The target is a DUF4352 domain-containing protein from Eubacteriales, and the sequence used here may represent just one domain of it.

Target sequence: MLEKVGFELGEKKYVCISVRSTNGKPFDVTSAKYVLRNGEQEENLGTCEIMQKSDTETLLSALIQPMIKGGSYTLEFTYEIPPEILKHEVRIYVS

The binder is a nanobody (VHH) of 126 residues.

Starting sequence: QVQLVESGGGLVQAGGSLRLSCAASGNIYAIFSGGWYRQTPGSQRELVATINMFTRGGAGNTNYVDSVKGRFTISGDNAKNTVYLQMSSLKPEDTAVYYCNLGAFFAGTLGSDDYWGQGTQVTVSS

The site lies mostly on the target's β-strands. It includes Glu3 and Val5, Lys13 to Cys16, Ser18, Arg20, Glu49 to Lys53, Glu57, Leu59, Ser61 and Val90, along with Asp28 to Ser31, which pass from a loop into a strand. Every structure and binding outcome described here is computed from predicted complexes, not measured.

Each round makes one substitution in the nanobody and compares the variant with the parent sequence, the best design up to that point. Residues are numbered sequentially along each chain, not by an antibody scheme. The starting design has no reliable modelled position on the target.

The first round, F32L in CDR1, is predicted to bind worse. Neither the parent sequence nor the variant docks convincingly, so no particular contact can be blamed. Leucine keeps the position hydrophobic but gives up the broad, flat ring of phenylalanine, which may be the feature that matters.

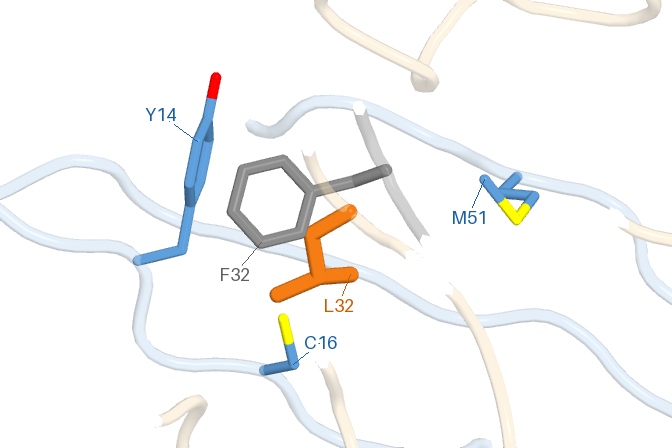
F32L near target Tyr14, Cys16 and Met51, with the old side chain in gray, the new one in orange and target residues in blue. The close-ups each come from a single predicted structure, whose polar contacts are dashed; the text goes by what most predictions agree on, which may be fewer bonds.

Y29G, also in CDR1, is predicted to be deleterious. The placement of the nanobody again remains uncertain with either residue. Glycine removes both an aromatic ring and a hydroxyl group and makes the backbone more flexible, and this round cannot separate those effects.

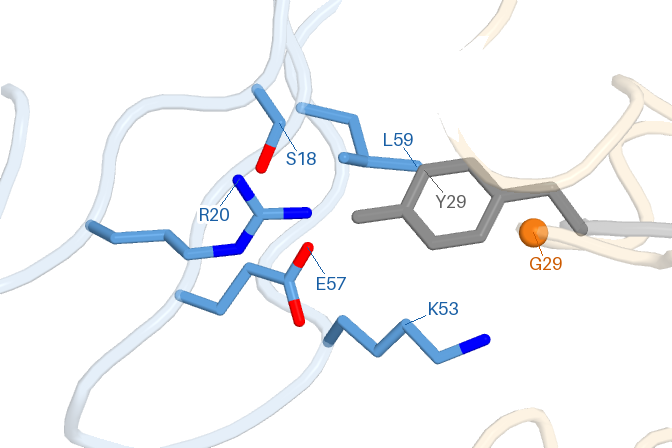
Y29G with target Ser18, Arg20, Lys53, Glu57 and Leu59.

With A30V at the neighboring position, the nanobody is predicted to bind better. A well-defined complex now emerges, in which Val30 rests against the target's Met51. Valine offers more nonpolar surface than alanine, and the flexible methionine side chain is a natural partner for it, so this contact plausibly helps to settle CDR1. A30V enters the parent sequence.

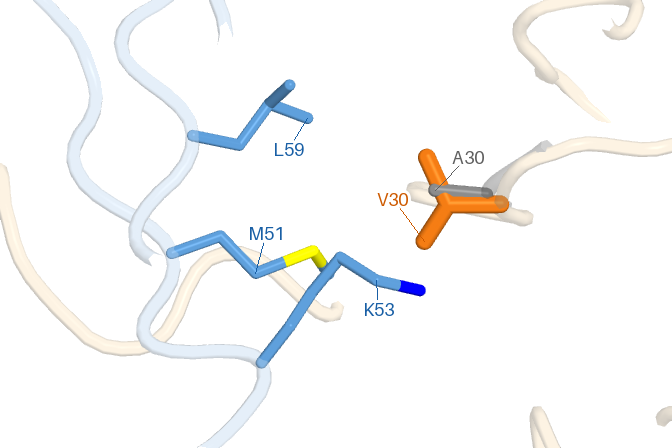
A30V with target Met51, Lys53 and Leu59.

L110V shortens a side chain in CDR3 and is predicted to bind far worse. In the parent sequence, Leu110 packs against the target's Glu3, Val5 and Val90, while its backbone forms a hydrogen bond with that of Cys16. With valine, the model no longer places the nanobody reliably. The shorter side chain probably cannot span this largely nonpolar patch while the main chain stays paired with the target's strand.

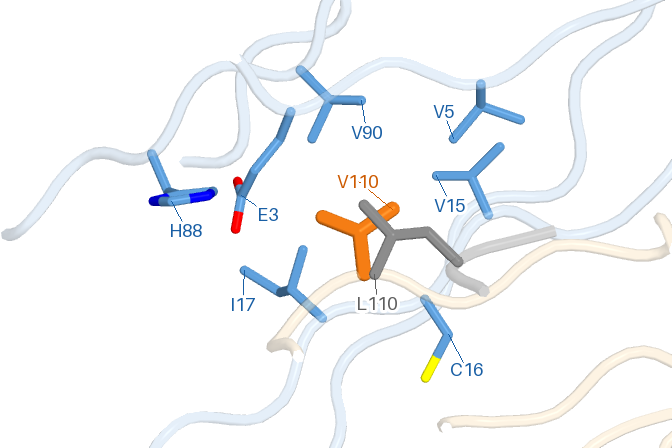
L110V with target Glu3, Val5, Val15, Cys16 and Val90.

In CDR2, M53I is predicted to be strongly deleterious. The nanobody's Met53 only grazes the target's Met51, yet isoleucine leaves the complex without a dependable arrangement. So faint a contact does not explain the loss. One possibility is that branching at the β-carbon, next to the backbone, disturbs the shape of the loop.

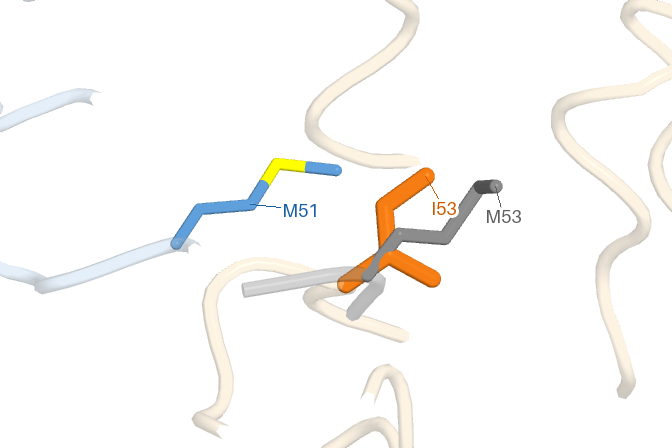
M53I beside target Met51.

The next round, T109N in CDR3, is predicted to be beneficial and is carried forward. Neither threonine nor asparagine makes a persistent contact with the target, so any effect is presumably indirect. Asparagine tolerates backbone angles that threonine disfavors and may help the loop present the adjacent Leu110.

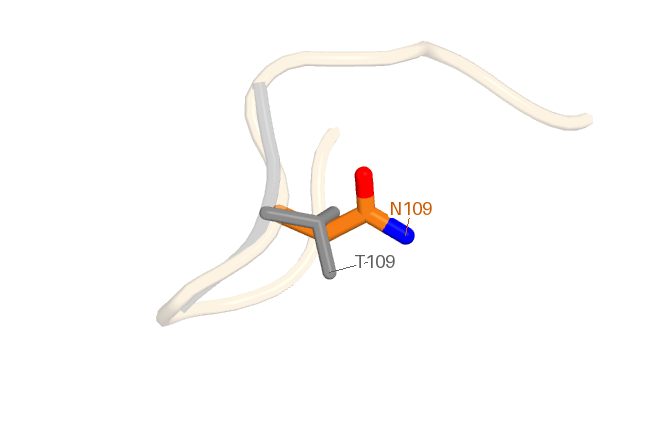
T109N, with no target residue close enough to be drawn.

L110Y introduces an aromatic ring into CDR3, and the variant is predicted to bind much worse. Tyr110 keeps the backbone bond to target Cys16 and the packing against Glu3 and Val5, and it adds a hydrogen bond to Glu3, but it loses Val90. Elsewhere, the nanobody's Phe105 leaves target Leu59 and its Val30 moves into contact there. Taken with the valine result, this suggests a patch fitted to leucine's size and shape, where an extra polar bond cannot make up for poorer packing.

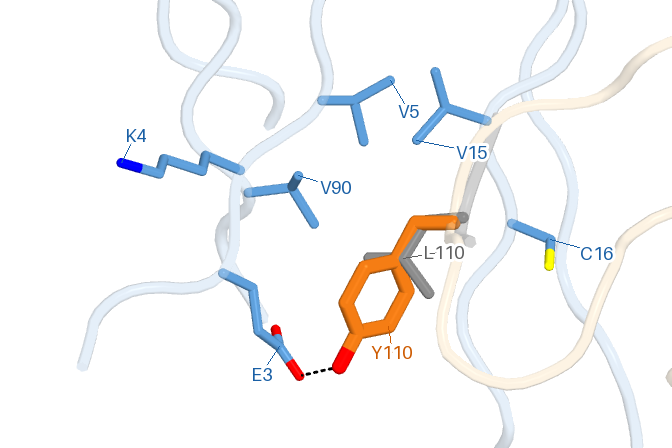
L110Y with target Glu3, Val5, Val15, Cys16 and Val90.

Further along CDR3, D114E is predicted to be neutral. Neither acidic residue holds a contact with the target, and the substitution preserves the charge while adding only a methylene group. The parent sequence keeps Asp114.

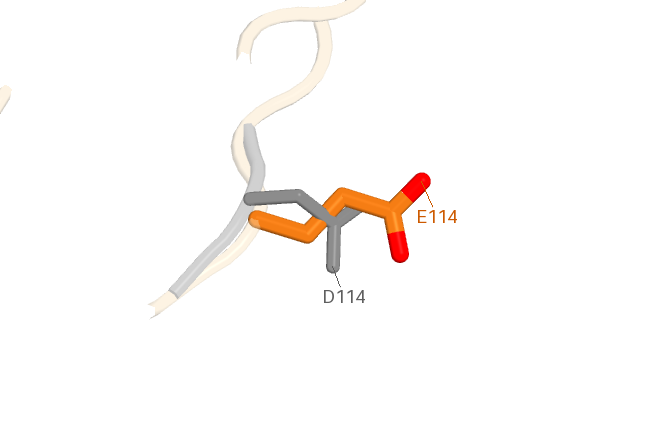
D114E, with no target residue within drawing range.

Y29W returns to CDR1 and is predicted to bind worse. The complex now shows the role of the nanobody's Tyr29, which hydrogen-bonds to target Ser18 and Glu57 and packs against Lys53, Glu57 and Leu59. Tryptophan lies against Ser18, Lys53 and Leu59 but makes neither hydrogen bond, and the nanobody's Phe105 loses target Val15 and Leu59. The larger ring appears to forfeit the polar anchoring while unsettling nearby packing.

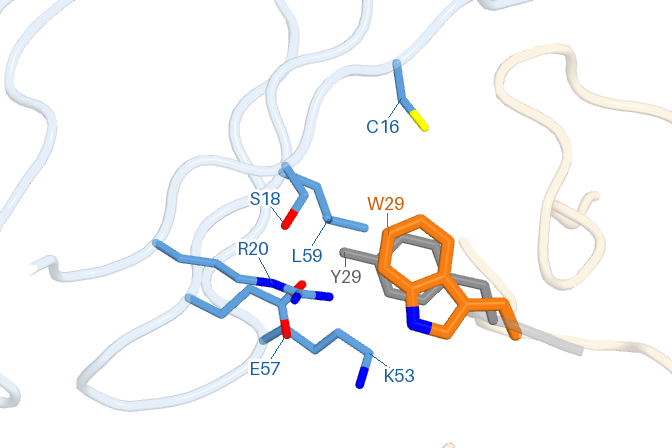
Y29W with target Cys16, Ser18, Lys53, Glu57 and Leu59.

Y29F, which removes only the hydroxyl group, is predicted to be deleterious. The ring still meets target Lys53 and Leu59, but the bonds to Ser18 and Glu57 disappear, as does the packing against Glu57. On the nanobody side, Val30 again replaces Phe105 at Leu59. Glycine, tryptophan and phenylalanine all lack the phenolic hydroxyl, which points to that group as the likely reason tyrosine suits this partly polar spot.

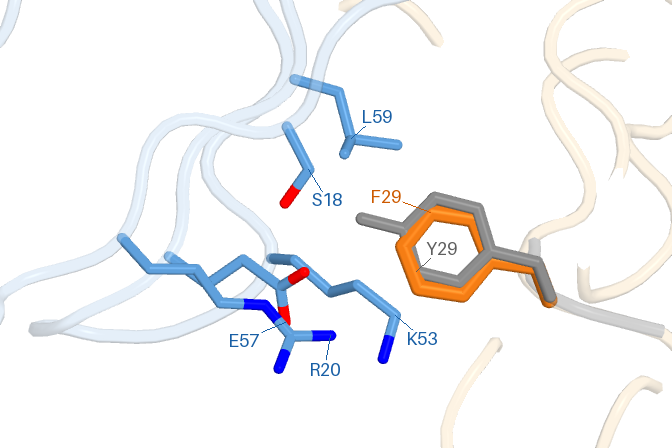
Y29F with target Ser18, Arg20, Lys53, Glu57 and Leu59.

The CDR3 variant F106L is predicted to bind better and becomes the parent sequence. Position 106 has no lasting contact with the target before or after the change, so the interface offers no direct explanation. The smaller side chain may simply be easier to accommodate within the loop.

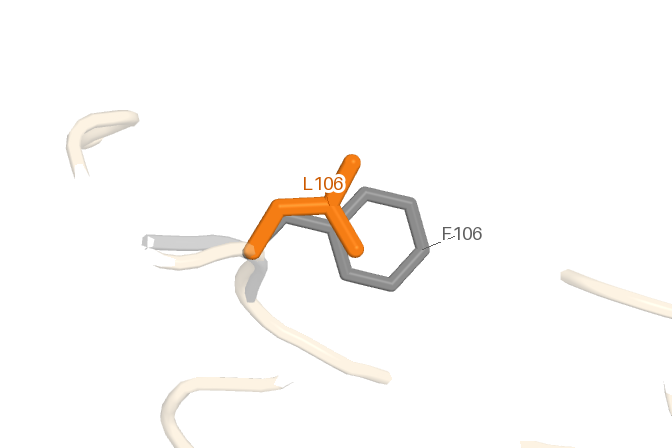
F106L, with no target residue near enough to appear.

One position earlier, F105W is predicted to bind worse. Phe105 sits among the target's Tyr14, Val15, Cys16 and Leu59, a mostly hydrophobic surface well suited to a phenyl ring. Tryptophan gives up Val15 and reaches Ser61, while the nanobody's Phe54 loses its own contact with that serine. Its Tyr29 also loses a backbone hydrogen bond with target Lys53 and its packing against Glu57, although Val30 gains Leu59. The extra bulk seems to push the other loops out of position.

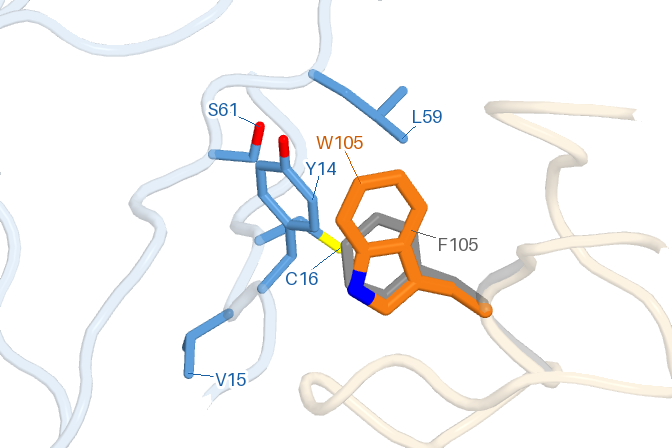
F105W with target Tyr14, Val15, Cys16, Leu59 and Ser61.

S112T adds a methyl group in CDR3 and is predicted to be highly deleterious. Ser112 lies against the target's Tyr14 and hydrogen-bonds to its backbone through both main chain and side chain. The threonine variant cannot be docked with confidence, even though the hydroxyl is retained. Such a close approach to the strand probably leaves little room for a branch.

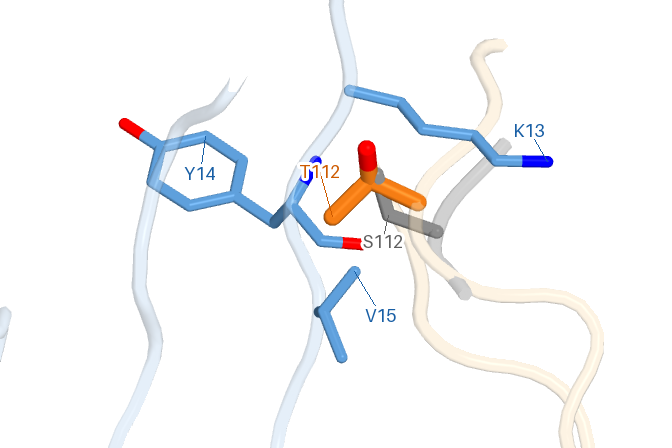
S112T, laid onto the pose of the parent sequence, with target Lys13, Tyr14 and Val15.

With F105L, the nanobody is predicted to bind far worse. The phenyl ring that packs against target Tyr14, Val15, Cys16 and Leu59 is gone, and no reliable complex remains. Hydrophobicity alone appears insufficient here: leucine probably underfills a space that tryptophan overfills.

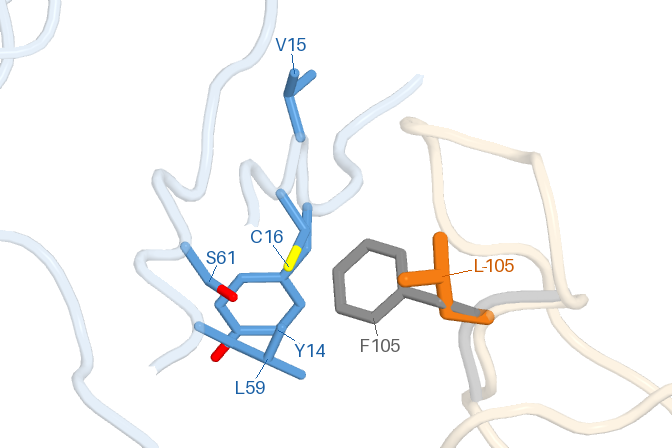
F105L with target Tyr14, Val15, Cys16, Leu59 and Ser61.

The round with M53V in CDR2 yields a variant predicted to bind much worse. Valine actually packs against target Met51, which methionine only brushes. However, the nanobody's Tyr29 loses its backbone hydrogen bond with target Lys53, and Phe105 loses Leu59. Since isoleucine and valine are both β-branched, the unbranched methionine may matter more for supporting the loops than for touching the target.

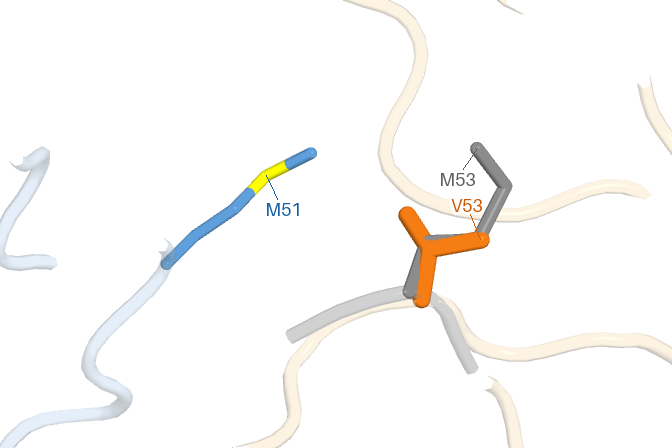
M53V beside target Met51.

D113Y, in CDR3, is predicted to be beneficial, and the parent sequence takes it up. Neither aspartate nor tyrosine engages the target consistently. Removing a negative charge could ease the approach to a site with several acidic residues, or tyrosine could steady the loop beside Ser112, but the contacts establish neither explanation.

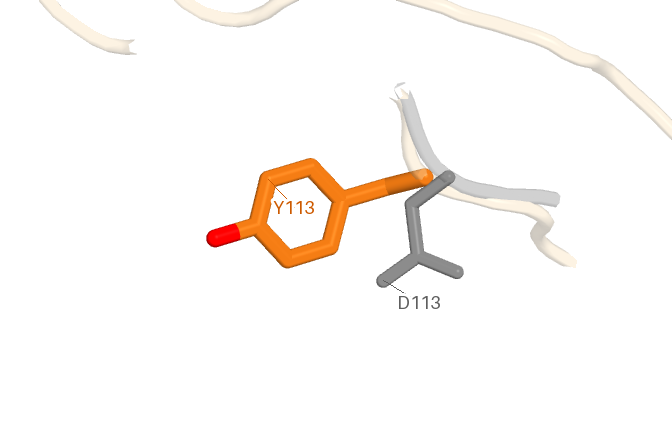
D113Y, with no target residue close enough to be shown.

A104V is predicted to bind about as well as the parent sequence and is not retained. Although this CDR3 position adjoins Phe105, neither alanine nor valine maintains contact with the target, so the added nonpolar surface apparently finds no partner there.

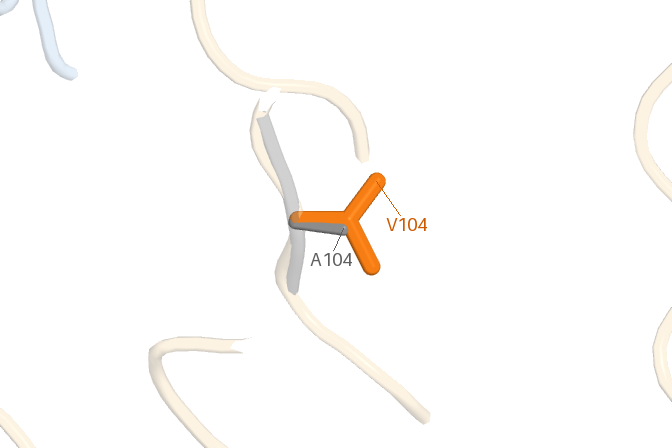
A104V, with no target residue near enough to be drawn.

In CDR2, F54L is predicted to be strongly deleterious. Phe54 packs against the target's Tyr14, Glu49 and Ser61. Leucine keeps Tyr14 and Glu49 but exchanges Ser61 for Met51. The nanobody's Thr55 also loses its backbone hydrogen bond with target Gln52, and Phe105 loses Leu59. The aromatic ring thus seems to hold CDR2 where its main chain can pair with the target.

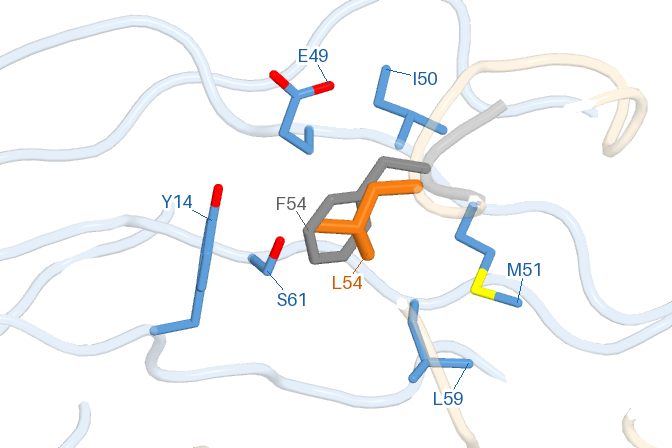
F54L with target Tyr14, Glu49, Met51, Leu59 and Ser61.

F54T places a small polar residue at the same position and is predicted to bind far worse. Threonine only skims target Glu49, Ile50 and Met51. The bond between the nanobody's Thr55 and target Gln52 is again lost, while Arg56 comes away from target Ile50 and Tyr29 no longer packs against Glu57. Phe105 picks up target Ser61, evidently without compensating. Both replacements suggest that CDR2 depends on the full ring to stay seated.

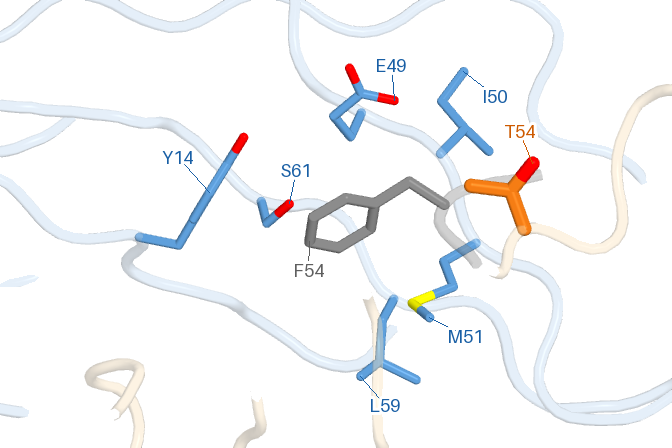
F54T with target Tyr14, Glu49, Ile50, Met51 and Ser61.

The best design overall carries A30V/F106L/T109N/D113Y. It is predicted to bind far better than the starting nanobody, and its interface is modelled with confidence.

Final sequence: QVQLVESGGGLVQAGGSLRLSCAASGNIYVIFSGGWYRQTPGSQRELVATINMFTRGGAGNTNYVDSVKGRFTISGDNAKNTVYLQMSSLKPEDTAVYYCNLGAFLAGNLGSYDYWGQGTQVTVSS

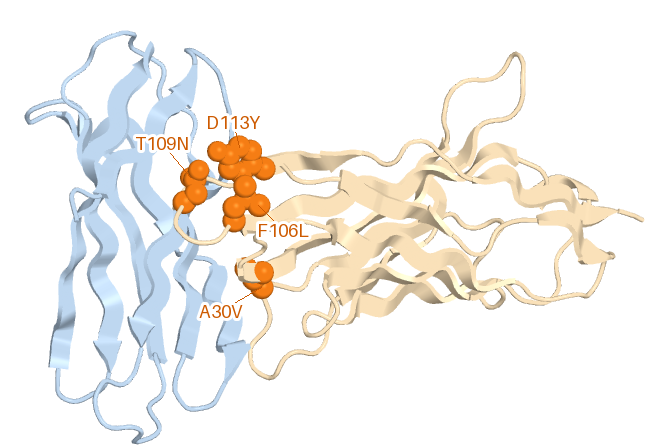
The final complex, with the target in pale blue, the nanobody in pale orange and the side chains that differ from the start as orange spheres.

For this target, the predictions favor closely fitted side chains on all three loops, combined with backbone pairing to the strands. CDR1 calls for tyrosine at 29 to bond with target Ser18 and Glu57, valine at 30 against Met51, and phenylalanine at 32 against Tyr14. In CDR2, the favored arrangement keeps the unbranched Met53 and sets Phe54 against target Tyr14, Glu49 and Ser61. Thr55 pairs with the backbone of target Gln52, and Arg56 forms a salt bridge with Asp28 and hydrogen bonds to the backbone of Val29 and Thr30, though neither of these nanobody positions is varied. CDR3 needs phenylalanine at 105 against target Tyr14, Cys16 and Leu59, leucine at 110 against Glu3, Val5 and Val90, and a compact serine at 112 along the Tyr14 backbone.

The models disfavor losing the hydroxyl at nanobody position 29, shrinking the ring at 32 or 54, resizing 105 or 110 in either direction, and introducing β-branching at 53 or 112. Even conservative substitutions are predicted to be costly at these positions. Apart from Val30, the predicted gains come from Leu106, Asn109 and Tyr113, CDR3 residues that border the anchoring positions without steadily touching the target themselves.